Designing a nanobody against a bacterial BrnT family toxin

Target, a BrnT family toxin: MEFEWSEEMRLSTLEVRGIDFVDMQDLFDGRLVLTYDSPRGAEQRWITIGKIDGKFYAVVWTVRIDRIRIISARRARHGEEGRYRMLYD

Starting nanobody, numbered sequentially along the chain: QGQLVESGGGLVQPGGSLRLSCADAGDTSNTIIMAWYRQAPGKERELVARILSNGDTGYADFVKGRFTISRDNAKSTLYLQMNSLKPEDTAMYYCARFDSFRAGYAYWGQGTRVTVSA

Computed backbone of the complex, before any changes:
Amino acid sequence: MEFEWSEEMRLSTLEVRGIDFVDMQDLFDGRLVLTYDSPRGAEQRWITIGKIDGKFYAVVWTVRIDRIRIISARRARHGEEGRYRMLYD
Amino acid sequence: QGQLVESGGGLVQPGGSLRLSCADAGDTSNTIIMAWYRQAPGKERELVARILSNGDTGYADFVKGRFTISRDNAKSTLYLQMNSLKPEDTAMYYCARFDSFRAGYAYWGQGTRVTVSA
């Protein structure tokens, strides 16, 4: 699948959190992750927790017809990292 | 490897209909997206239709209301009803499953061939 996002949100997230949506595409390359439902109104969304270069991230995303839309990104919380490690370590 | 088995392909005349089935023998409790893709010779694999875990469906523009994706959760089976078939629909049709453990990574079936010709 190809990716899309709001460029304004990408730049804001990069400026405020130091996280670039471009780099978050790595969570979708087939690596082991945890994905949870995160519905918002009528739109189905998901949160994906995964590791990139030793650091854990959480990405909120949805699917448009044939694209993954990245909505937001942040560092994972300790509980989210813990659940990942319990399953895969 | 795929636990997905497609069936229902074949040779059909333009204007005809086919129903594709995809049996999913694996554990489906973690499935977030099921989809049909197709690939014509020399072309990249392209999405035809997908259904989300909440039942929402989406179709590629070229479908134009001719195909319907559906899922029977009790039978763990995905369907694609294909009506008003055209020669340009000739392709290998693949079932795909996306689950919560490898986001963006699809598990593929072996494919079923659809040939639409006079």

Every structure and every effect on binding described here was predicted by computer rather than measured.

1. The call for I32L, in the binder's CDR1, was that predicted binding went sharply up. Isoleucine had rested against target W46 and W61, and leucine kept both tryptophans while also reaching target T35. The two side chains are the same size, but leucine branches farther from the backbone, which probably fitted it better to these strand residues. The swap was carried forward.

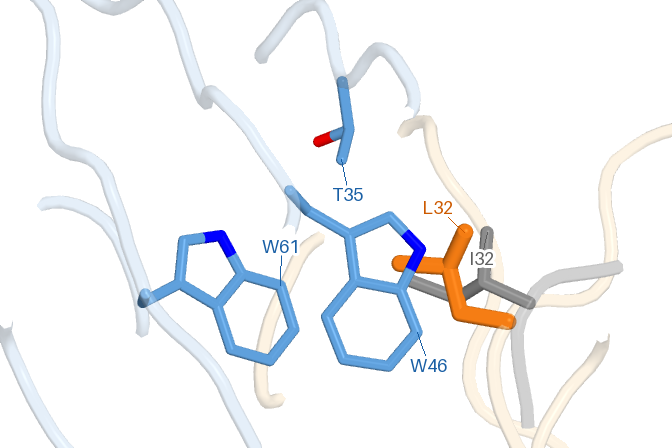
Binder swap I32L with target T35, W46 and W61, showing the old side chain in gray, the new one in orange and the target's residues in blue. Here and below, any dashes link polar atoms that lie close in one sampled model; the text counts only contacts that most of the models share.

2. I'd call S29F in CDR1 with F98Y in CDR3 a predicted winner over the best design so far. Binder position 29 made no lasting contact as serine or phenylalanine, and position 98 lay against target M1 with either ring. The contacts therefore did not explain the gain, and neither swap could take the credit alone. Both were kept.

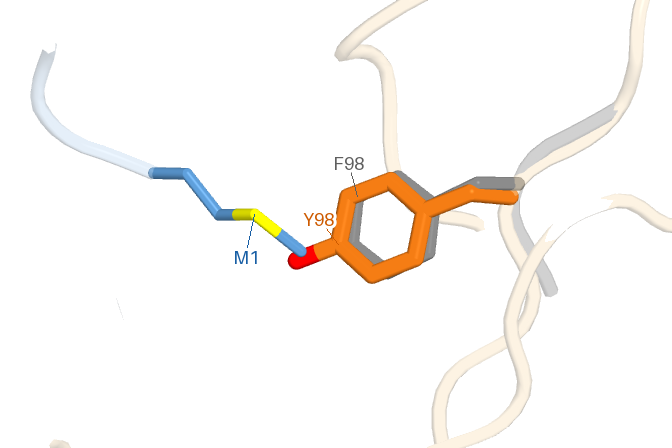
Binder swap F98Y with target M1.

3. If tested, T28I in CDR1 with S100P in CDR3 was expected to come out far behind the best design so far. Binder T28 had no regular partner, but the backbone of S100 had hydrogen-bonded to target T35. The mutant could not be placed reliably on the target. Proline lacks an amide hydrogen and restricts the backbone, so it may have spoiled pairing with the target strand, although its effect was not separated from that of T28I.

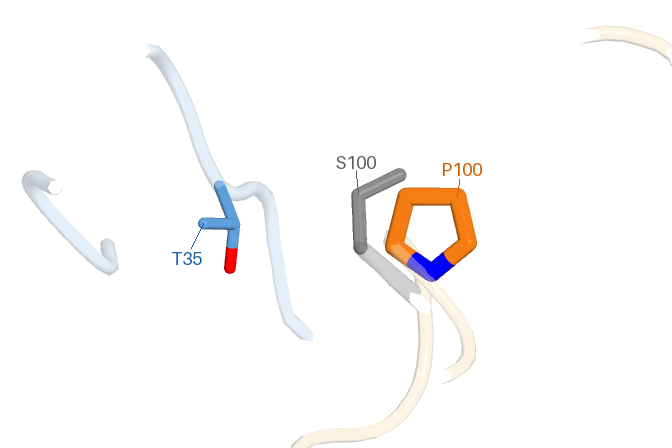
Binder swap S100P with target T35.

4. With Y98L engineered into CDR3, the target was predicted to find the binder a much looser partner. Tyrosine had leaned on target M1, whereas leucine only grazed target W61. The binder also shifted, losing the hydrogen bond from its S100 to target T35 and the contacts of its L52 with target Q44 and its Y105 with target G30. An aromatic ring at 98 seemed to help seat the whole nanobody.

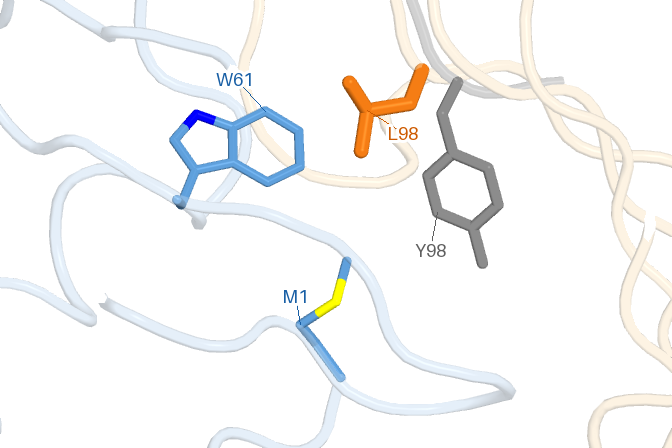
Binder swap Y98L with target M1 and W61.

5. For S100Y with R102T, both in CDR3, the call was that computed binding went far down. Tyrosine kept the backbone hydrogen bond to target T35, pressed against that residue and added a hydrogen bond to target D37. Threonine still touched target G30, but lost arginine's hydrogen bond to that backbone and its packing against target L32. The losses at 102 may have outweighed the additions at 100, though either swap could have done harm. New contacts did not guarantee a better design.

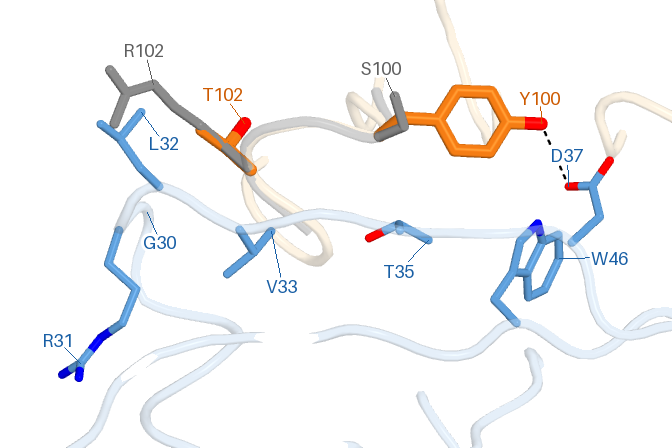
Binder swaps S100Y and R102T with target residues including G30, L32, T35 and D37.

6. I'd call R50Y, in CDR2, a heavy loser for predicted binding. Arginine had lain against target V63 and hydrogen-bonded to the backbone of target I65. With tyrosine, no convincing arrangement of the complex emerged. A rigid ring probably could not copy the way a long, flexible arginine passes a hydrophobic side chain and delivers a polar tip to the backbone beyond.

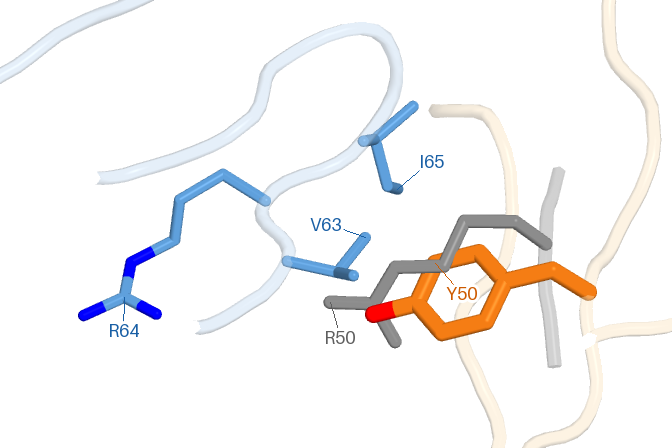
Binder swap R50Y with target V63, R64 and I65.

7. The CDR3 mutant A103W was predicted to finish a long way behind the best design so far. Alanine had sat against target F28, and the tryptophan mutant had no dependable binding position. Although a hydrophobic neighbour can look like an invitation to add bulk, this spot probably had room for a methyl group and too little for an indole ring.

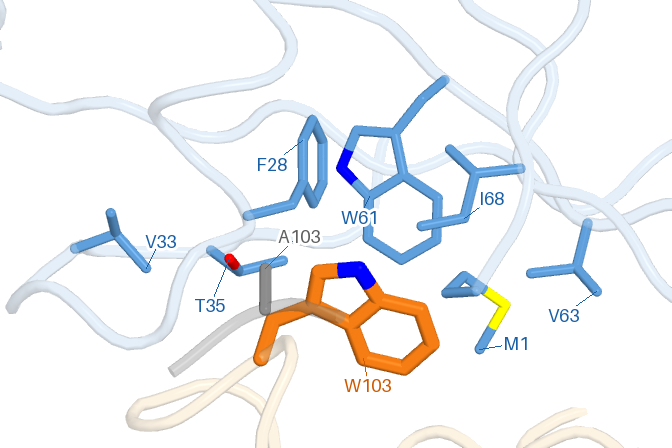
Binder swap A103W with target residues including F28, V33 and W61.

8. Building L52F into CDR2 gave the target a far weaker partner in the prediction. Leucine had nestled against target Q44 and W46, but the mutant's placement was too uncertain to assign contacts. Phenylalanine is also hydrophobic, so the likely difficulty was the size or flat shape of its ring beside the target tryptophan.

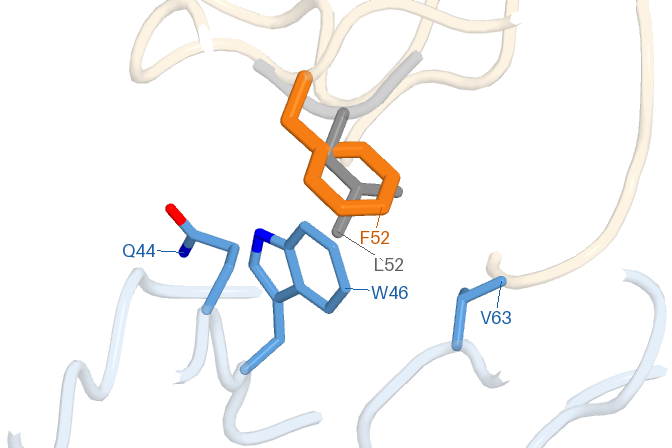
Binder swap L52F with target Q44, W46 and V63.

9. The verdict on R50I in CDR2 with R102W in CDR3 was that modelled binding fell steeply. Binder R50 had hydrogen-bonded to the backbone of target I65, and binder R102 to that of target G30, each adding some packing nearby. The mutant found no trustworthy fit. Removing both guanidinium groups plausibly released two anchors, but their shares of the damage could not be separated.

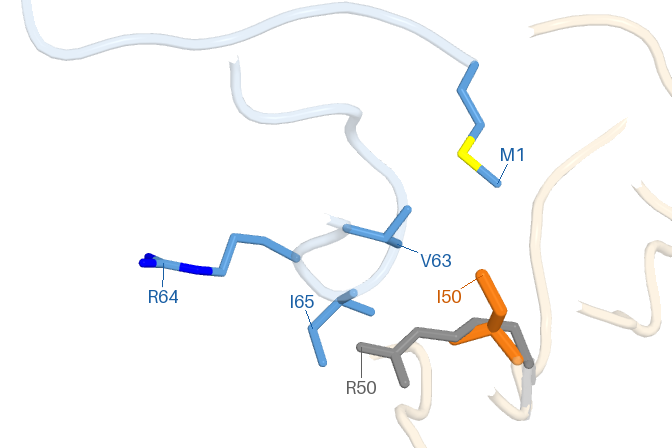
Binder swap R50I, with the mutant laid onto the earlier design's pose, near target M1, V63, R64 and I65.

10. I'd count L52T, in CDR2, a loser for predicted binding. Threonine stayed against target W46 but gave up leucine's contact with target Q44. Binder N54 gained a hydrogen bond to that glutamine, while binder R50 lost its bond to the backbone of target I65. This setback was milder than that of L52F, suggesting that the site tolerated a smaller, polar side chain better than a bulkier one, while leucine fitted best.

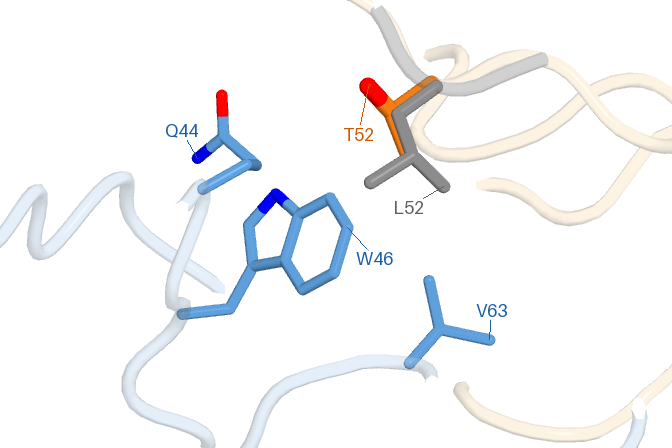
Binder swap L52T with target Q44, W46 and V63.

11. Put to a test, R102L in CDR3 was expected to trail the best design so far by a wide margin. Arginine had hydrogen-bonded to the backbone of target G30 and lain along target G30 and L32. Leucine merely brushed the target loop from G30 to V33, and binder Y98 and Y105 lost their contacts with target M1 and G30, respectively. This single swap suggested that hydrophobic contact could not replace arginine's reach and hydrogen bonding, consistent with the earlier pairs containing R102T and R102W.

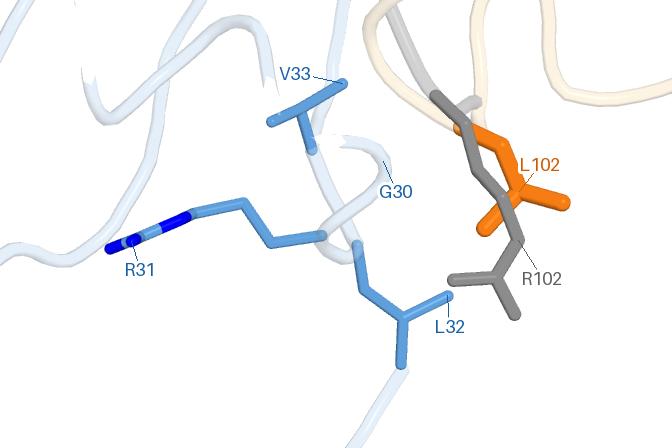
Binder swap R102L with target G30, R31, L32 and V33.

12. With L32F in its CDR1, the nanobody became a much looser predicted partner for the target. Leucine had fitted against target T35, W46 and W61, whereas phenylalanine left the complex poorly defined. Two tryptophans might seem to offer aromatic stacking, but the space beside them was probably too tight or wrongly shaped for another ring.

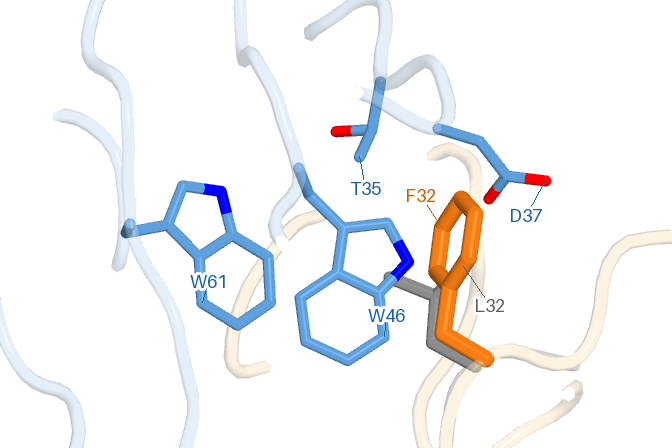
Binder swap L32F with target T35, D37, W46 and W61.

13. The call for S53Y, in CDR2, was a large drop in predicted binding. Serine had only skimmed target Q44 and W46, and tyrosine did the same, so the contacts did not account for the result. A small residue might have mattered for the shape of the CDR2 turn, but that remained a guess.

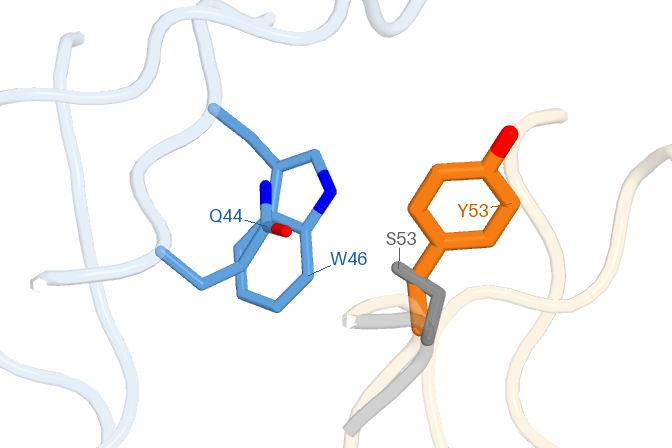
Binder swap S53Y with target Q44 and W46.

14. I'd call L32V, in the binder's CDR1, a loser by a large margin in computed binding. Leucine's contacts with target T35, W46 and W61 gave way to a complex with no reliable geometry. Valine is shorter and, like the original isoleucine, branches next to the backbone. Together with L32F, this suggested that the position needed leucine's particular length and shape.

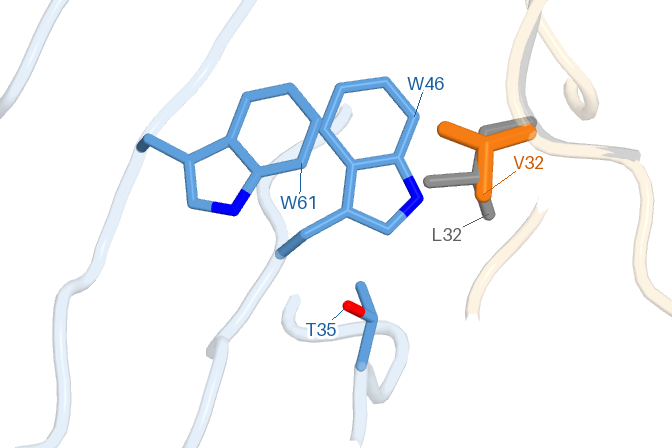
Binder swap L32V with target T35, W46 and W61.

15. If tested, A106G in CDR3 was expected to come out ahead of the best design so far. Neither alanine nor glycine held a contact with the target, and the differences appeared elsewhere. Binder Y98 gained packing against target W61, and binder F101 against target L34 and L87, while binder R102 and Y105 stopped packing against target G30. Glycine permits more backbone conformations and may have let CDR3 settle onto these hydrophobic residues. The swap was carried forward.

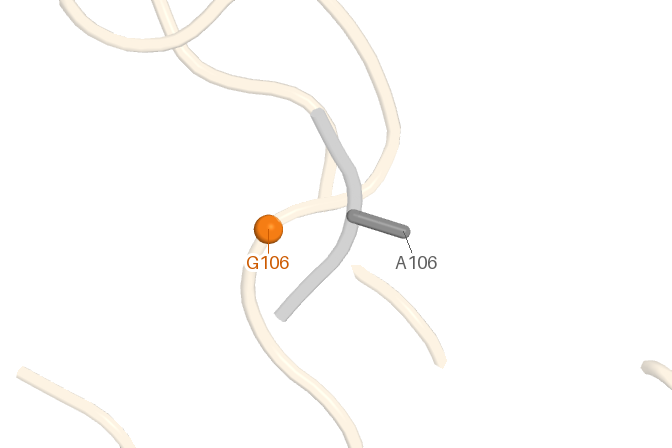
Binder swap A106G, with the earlier binder laid onto the mutant's pose and no target residue close enough to be drawn.

16. Engineering N54L into CDR2 and Y98L into CDR3 was predicted to leave the target with a far looser partner. Binder N54 had made only glancing contact with target Q44, while Y98 had rested on target W61. The mutant could not be positioned with confidence. Y98L had already been harmful alone in an earlier design, making it the likelier cause, and the effect of N54L remained unknown.

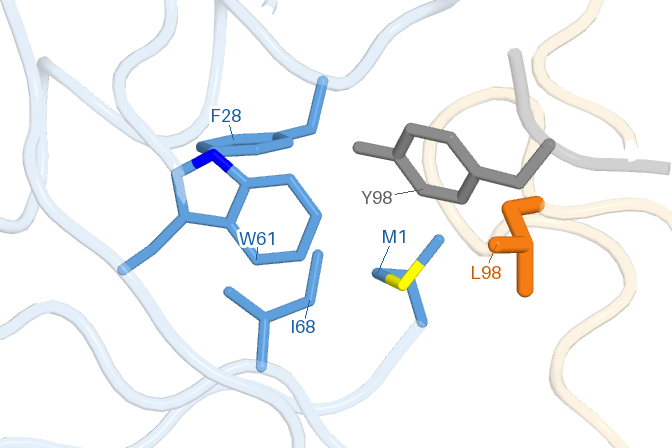
Binder swap Y98L with target M1, F28, W61 and I68.

The best design overall was mutant 15, which carried S29F, I32L, F98Y and A106G. Its predicted binding was far better than that of the starting nanobody, although its interface was modelled with only moderate confidence.

Final nanobody: QGQLVESGGGLVQPGGSLRLSCADAGDTFNTLIMAWYRQAPGKERELVARILSNGDTGYADFVKGRFTISRDNAKSTLYLQMNSLKPEDTAMYYCARYDSFRAGYGYWGQGTRVTVSA

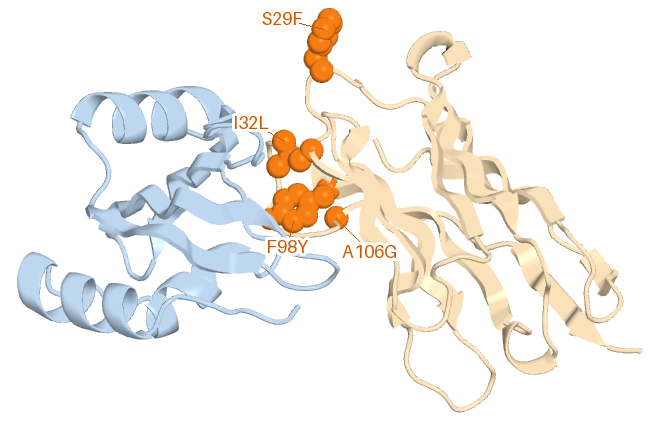
The whole final complex, with the target in pale blue, the binder in pale orange and the side chains that differ from the start as orange spheres.

Taken together, the predictions favored closely fitted aliphatic side chains against the target's strands. Leucine was preferred at binder position 32, against target T35, W46 and W61, and at position 52, against target Q44, W46 and V63. Binder I33, on target W46 and V63, and the binder's framework L47, on target I65 and D66, extended this surface but were never varied. Arginine was favored at binder positions 50 and 102, where it reached the target's loop backbone at I65 and G30, respectively.

In CDR3, the predictions favored an aromatic ring at 98, which ended up against target W61, and a backbone able to pair with the target's own. Binder S100 paired with target T35, binder F101 with target V33, and binder A103 with target G30 and R31. The ring of F101 also met target L34 and L87, the small A103 fitted against target F28 and V33, and glycine at 106 apparently helped the loop settle.

The predictions argued against aromatic bulk at binder positions 32, 52, 53 and 103, shorter side chains at 32 and 52, leucine at 98, and replacing either arginine. Proline and tyrosine at 100 also called for caution, though each was tried only alongside another swap.